# Designing a nanobody against RsxG

The target is the electron transport complex subunit RsxG from Gammaproteobacteria, possibly a single domain of it.

Target sequence: AYLATKNGEPTAIAIESIAPDGYNGEIKVITGIDNQGNILGTRVLSHQETPGLGDKIDLRVTDWILSFTGKQVTENNWNSWKVRKDGGDFDQFTGATITPRAVVKVVRNTV

Starting nanobody, numbered sequentially along the chain: EVQLVESGGGVVQPGGSLRLSCVASRITVSRTNMAWYRQTPGNQRDWLATIFRPGVTFYADSVKGRFTVSRDNAKNTVYLQMNSLRPEDTALYYCRDLPNDYWGQGTLVTVSS

All structures and binding outcomes here are computer predictions, not measurements.

## CDR2 and its flanking loops

What does F52I/F58V do to the starting design? It is predicted to impair binding severely. The binder's CDR2 residues Phe52 and Phe58 both cover the target's Leu3 and Ile13, and the variant has no reliable placement. Smaller, branched side chains may cover this hydrophobic patch poorly, though neither substitution can be blamed alone. The starting design remains the best design so far.

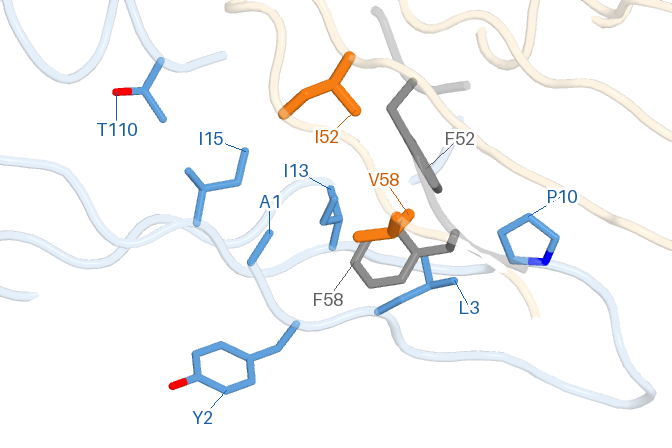
F52I/F58V near the target's Leu3 and Ile13, with old side chains in gray, new ones in orange and target residues in blue. These views use one predicted model apiece and draw its polar contacts as dashes; the text goes by what most predictions agree on, which may be fewer bonds.

How does R53I in CDR2 fare? Affinity is expected to fall, so Arg53 stays. The arginine hydrogen-bonds to the backbone of the target's Val73, whereas isoleucine makes no lasting contact. A long side chain that donates hydrogen bonds probably suits this spot, and a new contact between the binder's Leu98 and the target's Asn35 does not compensate.

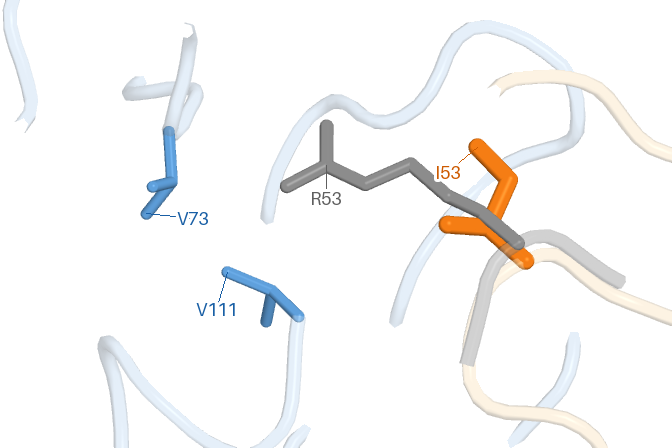
R53I beside the target's Val73 and Val111.

What follows from R31P/F58Y, in CDR1 and CDR2? The pair is predicted to impair binding and is dropped. Proline cannot make the salt bridge from the binder's Arg31 to the target's Glu75, and tyrosine adds a hydroxyl near the target's N-terminus. With no dependable model of the complex, either could be responsible.

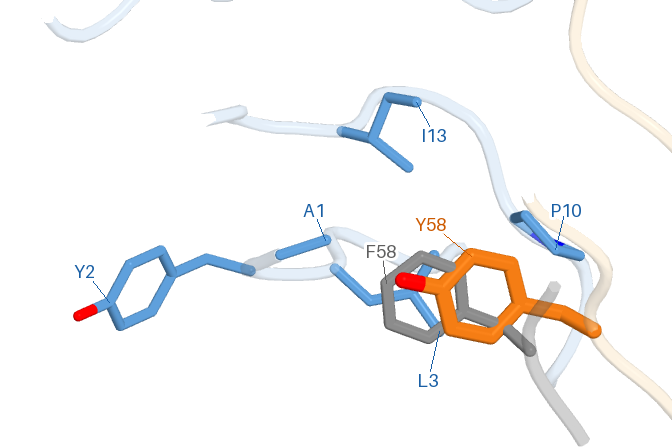
F58Y with the target's Ala1, Tyr2, Leu3, Pro10 and Ile13.

And F58A/P99D, in CDR2 and CDR3? A large reduction in affinity is expected, and the starting design stands. The binder loses the ring that lies against the target's Ala1, Tyr2, Leu3 and Ile13, while a negative charge replaces the proline next to the target's Asn35 and Gln36. The variant cannot be placed with confidence, and the two effects cannot be separated.

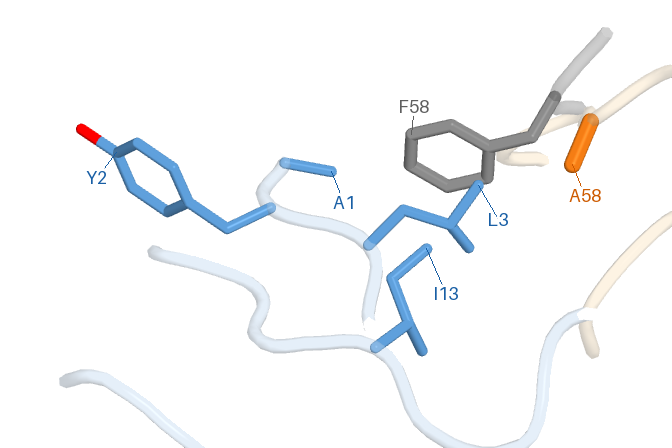
F58A with the target's Ala1, Tyr2, Leu3 and Ile13.

## Around the target's Pro10, Asn35 and Val73

What is the effect of T50V in CDR2? It is predicted to improve binding and becomes the best design so far. The binder's Thr50 only grazes the target's Pro10, while valine rests against it. The two side chains have nearly the same shape, so trading a hydroxyl for a methyl probably gives the nonpolar proline ring a better partner. The binder's Leu98 also gains contact with the target's Asn35.

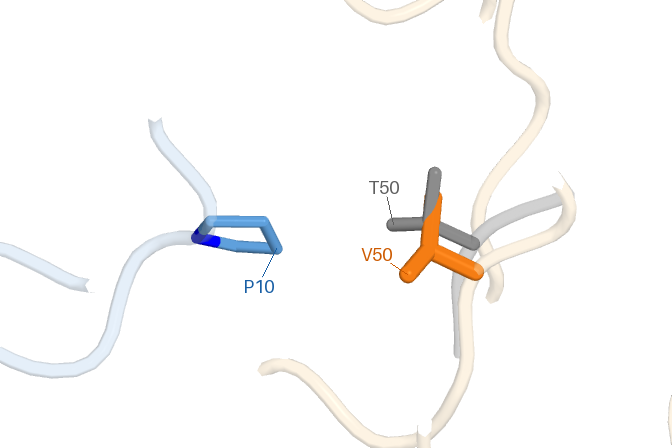
T50V next to the target's Pro10.

With Val50 in place, what does N33I do in CDR1? This substitution is expected to reduce affinity and is not kept. The binder's Asn33 hydrogen-bonds to the backbone of the target's Asn35. Isoleucine touches that residue but has no polar group to bond with, which likely matters. The binder also loses Arg53's bond to the target's Val73, Phe52's contact with Leu3 and Leu98's with Pro10.

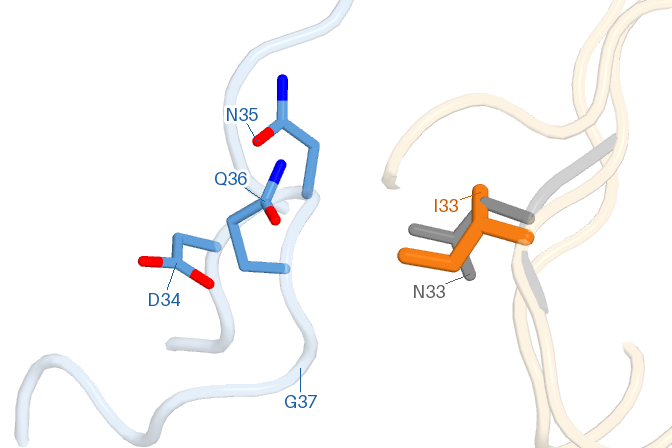
N33I beside the target's Asp34, Asn35, Gln36 and Gly37.

What happens with R53D/R96L? Predicted binding is greatly impaired, so both arginines stay. The binder's Arg53 bonds to the target's Val73 backbone, and its Arg96, in CDR3, forms a salt bridge with the target's Glu9. Neither aspartate nor leucine can fill those roles, which may be why no convincing complex emerges.

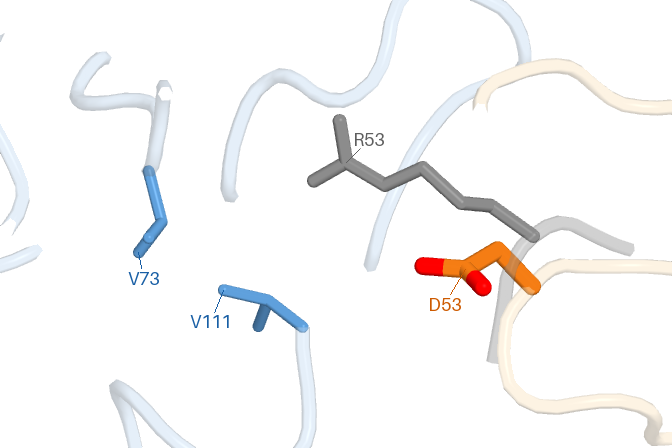
R53D, laid onto the earlier design's pose, near the target's Val73 and Val111.

How does F52Y change matters? It is expected to enhance affinity, and Tyr52 joins Val50 in the best design so far. The ring still covers the target's Leu3 and Ile13, and the side chain now hydrogen-bonds to the target's Asn35. Adding a polar bond while keeping the aromatic surface appears to outweigh the contacts that the binder's Val50 and Leu98 lose with the target's Pro10.

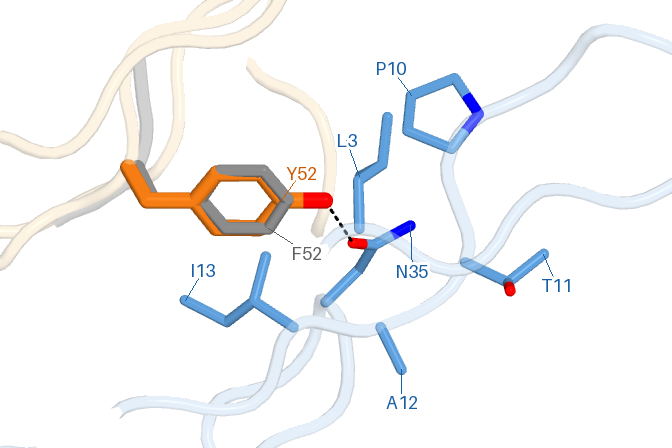
F52Y among the target's Leu3, Ala12, Ile13 and Asn35.

Where does R53F/L98T lead? The pair is predicted to impair binding sharply and is discarded. The binder's Arg53 by now bonds to the backbones of the target's Val73 and Val111, which a phenyl ring cannot do. In CDR3, threonine shortens the side chain that meets the target's Asn35. The variant's position is too uncertain to show which loss matters more.

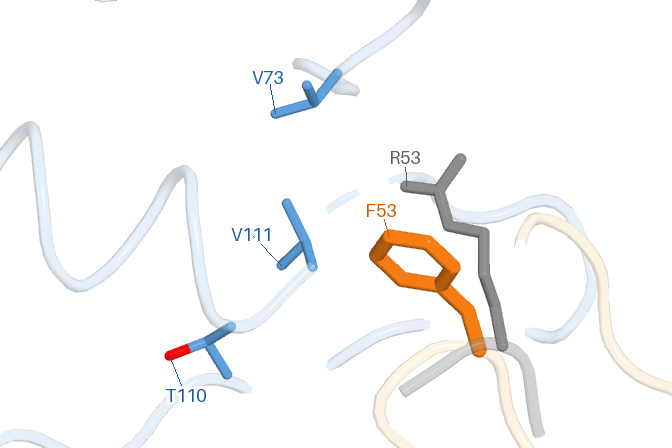
R53F near the target's Val73, Thr110 and Val111.

What about R53F/F58M? Again, affinity is expected to drop steeply, and neither substitution is kept. The binder gives up the same arginine bonds, and a flexible methionine replaces the flat ring over the target's Leu3 and Ile13. No trustworthy complex results. Sharing R53F with the previous step casts suspicion on it, but does not isolate it.

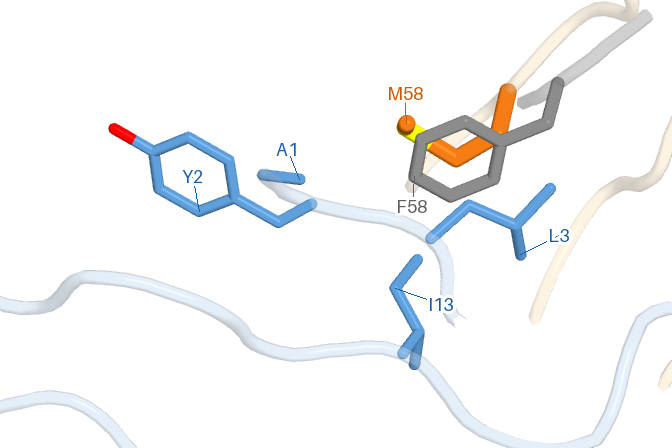
F58M with the target's Ala1, Tyr2, Leu3 and Ile13.

## CDR3 and the hydrophobic face of CDR2

What comes of F58L/L98N? It is predicted to impair binding and is set aside. The nanobody adopts a different pose, with Leu58 against the target's Pro10, Thr11 and Ala12 instead of the N-terminal residues and Ile13. The binder's Asn98 bonds to the target's Asn35 backbone and touches Gln36. These new contacts belong to a rearranged interface, so they say little about either substitution alone.

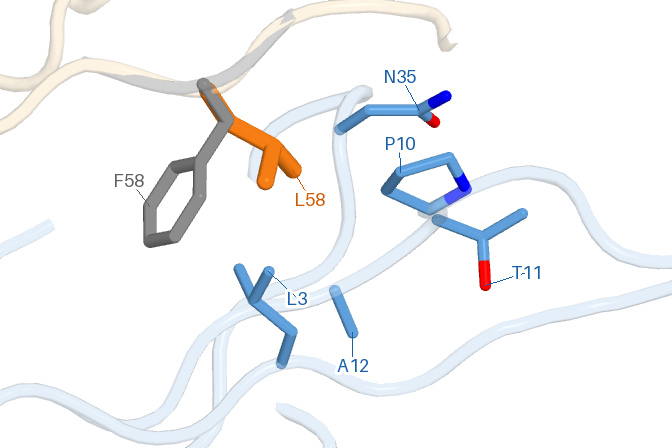
F58L, with the old binder laid onto the new pose, near the target's Pro10, Thr11 and Ala12.

What does P99K do in CDR3? Predicted binding is about the same, and Pro99 is retained. Lysine keeps proline's contact with the target's Gln36 but loses the hydrogen bond from the binder's backbone to that residue. The bond seems dispensable, and the added charge finds no salt bridge.

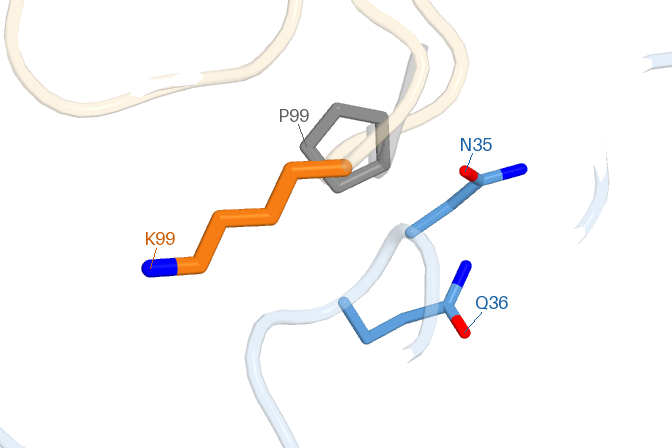
P99K beside the target's Asn35 and Gln36.

How does F58A fare on its own? It is expected to reduce affinity greatly, so Phe58 stays. Alanine reaches the target's Leu3 but not Ala1, Tyr2 or Ile13. The binder's Pro54 also loses the target's Ile15, and its Val56 loses Ala1. In this design, the ring apparently supports the neighboring CDR2 contacts as well as making its own.

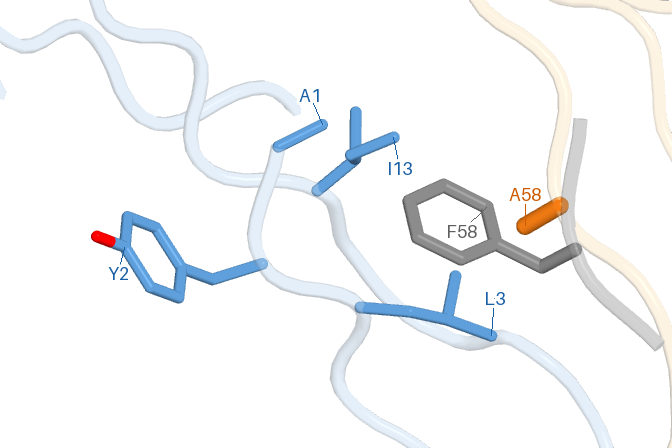
F58A with the target's Ala1, Tyr2, Leu3 and Ile13.

And P99V? Valine is predicted to impair binding and is not adopted. Like lysine, it touches the target's Gln36 without the backbone bond, so that loss is an unlikely explanation. Here the binder's Tyr52 also loses the target's Leu3, which may contribute, though the contacts do not show how so distant a change arises.

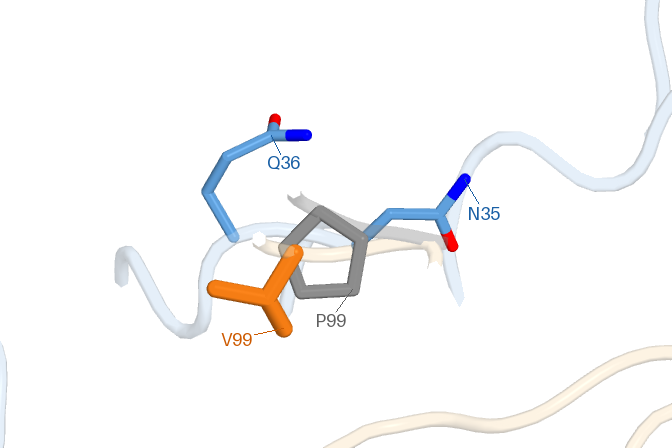
P99V beside the target's Asn35 and Gln36.

What is the result of P54W in CDR2? Affinity is expected to decline, and Pro54 remains. Proline touches the target's Ile15, while tryptophan also reaches its Ile13, Ile33 and Val111 and bonds to the Thr110 backbone. Despite these and other gains, the binder's Arg53 loses its bond to the target's Val73. The bulky ring, or the loss of proline's rigidity, may shift the loop unfavorably.

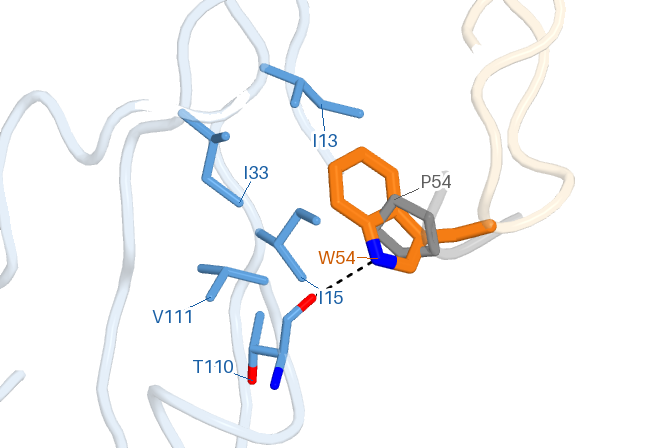
P54W among the target's Ile13, Ile15, Ile33, Thr110 and Val111.

How does P99Y compare? It leaves predicted affinity essentially unchanged and is not carried forward. Tyrosine still touches the target's Gln36, and the backbone bond to that residue passes from the binder's position 99 to Leu98. There seems to be room for a large side chain, but little to gain from it.

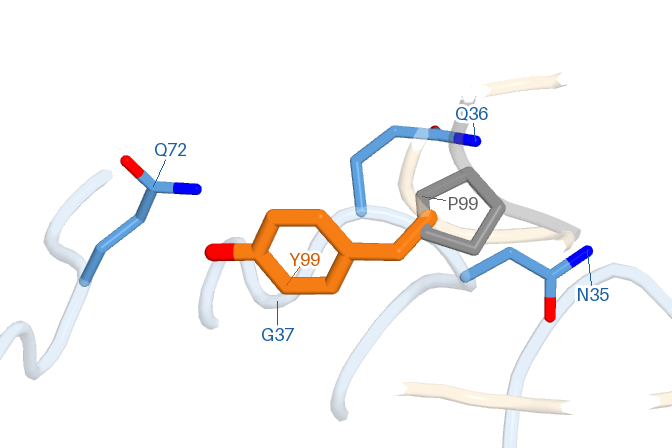
P99Y near the target's Asn35, Gln36, Gly37 and Gln72.

## Positions 33, 52 and 58 of the binder

What does N33T/F58A do? The pair is predicted to improve binding and becomes the best design so far. The binder's Thr33 keeps the bond to the target's Asn35 backbone and also nestles against that residue, while Ala58 touches only the target's Leu3. The binder's Val50 regains the target's Pro10, Pro54 moves from Ile15 to Ile33, and Val56 from Ala1 to Ile13. Its Arg53 loses the bond to the target's Val111.

This variant differs from the lone F58A variant only by N33T, so threonine accounts for the reversal. It may let CDR2 settle in a way that no longer needs the ring. Whether alanine itself improves on phenylalanine alongside Thr33 is untested.

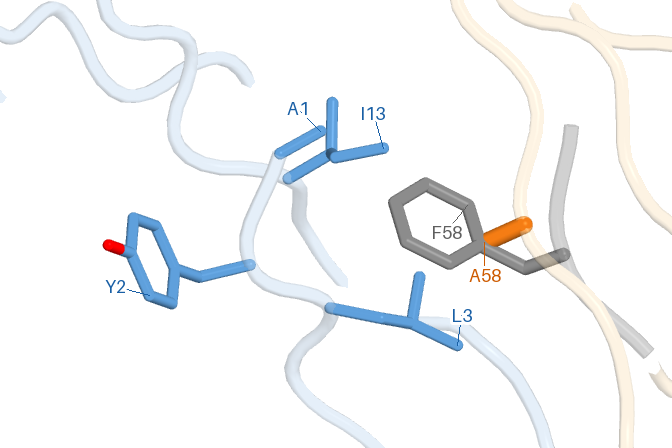
F58A with the target's Ala1, Tyr2, Leu3 and Ile13.

What happens when this design takes A58Y? The substitution is expected to reduce affinity, so Ala58 stays. Tyrosine touches the target's Ala1, Tyr2, Leu3 and Ile13 and bonds to the backbone of the first two. However, the binder's framework residue Trp47 and its Tyr52 both lose the target's Leu3. The ring may win its contacts at its neighbors' expense.

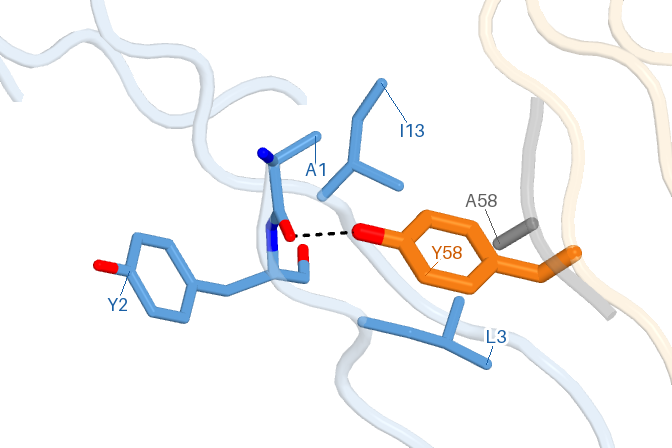
A58Y with the target's Ala1, Tyr2, Leu3 and Ile13.

And what of Y52Q/A58T? Binding is predicted to be severely impaired, and the pair is rejected. In the best design so far, Tyr52 touches the target's Leu3, Ala12, Ile13 and Asn35, bonding to Asn35 and the Ala12 backbone. Glutamine can form hydrogen bonds but lacks the ring, and threonine puts a hydroxyl near the target's Leu3. Either could explain the lack of a credible complex.

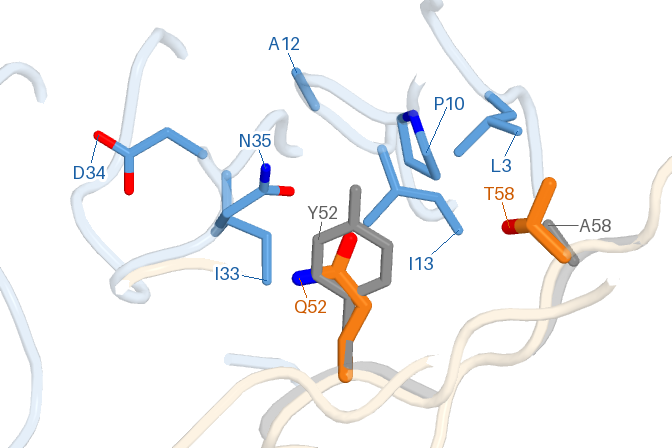
Y52Q/A58T, laid onto the earlier design's pose, near the target's Leu3, Ala12, Ile13 and Asn35.

## The interface as a whole

The best design overall carries N33T/T50V/F52Y/F58A. Its interface is modelled with confidence, and its expected affinity is far higher than that of the starting design.

Final sequence: EVQLVESGGGVVQPGGSLRLSCVASRITVSRTTMAWYRQTPGNQRDWLAVIYRPGVTAYADSVKGRFTVSRDNAKNTVYLQMNSLRPEDTALYYCRDLPNDYWGQGTLVTVSS

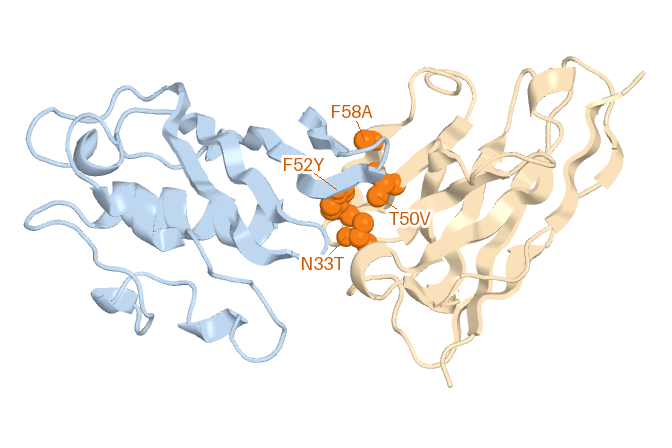
The final complex, with the target in pale blue, the binder in pale orange and the side chains that differ from the start as orange spheres.

The predictions favor a binder that covers the target's hydrophobic Leu3, Pro10 and Ile13 while hydrogen-bonding to its Asn35. Tyrosine at binder position 52 serves both purposes, supported by Trp47 and a small nonpolar valine at 50. Position 33 favors a compact side chain able to bond to the target's backbone, here threonine. Position 58 depends on context: phenylalanine does best alongside Asn33, but alanine beats tyrosine alongside Thr33.

Around this core, the predictions favor keeping the binder's Arg53 for the target's Val73 backbone and a compact proline at 54. The binder's Arg31 and Arg96 pair with the target's Glu75 and Glu9, and its Leu98 meets Pro10 and Asn35, although none of the three is tested alone. Position 99 accepts proline, lysine or tyrosine about equally.

The predictions argue against nonpolar replacements at binder positions 33 and 53, against valine at 99 and probably against losing the ring at 52. They also disfavor bulky side chains that add contacts while displacing those of their neighbors, as tryptophan at 54 and tyrosine at 58 appear to do.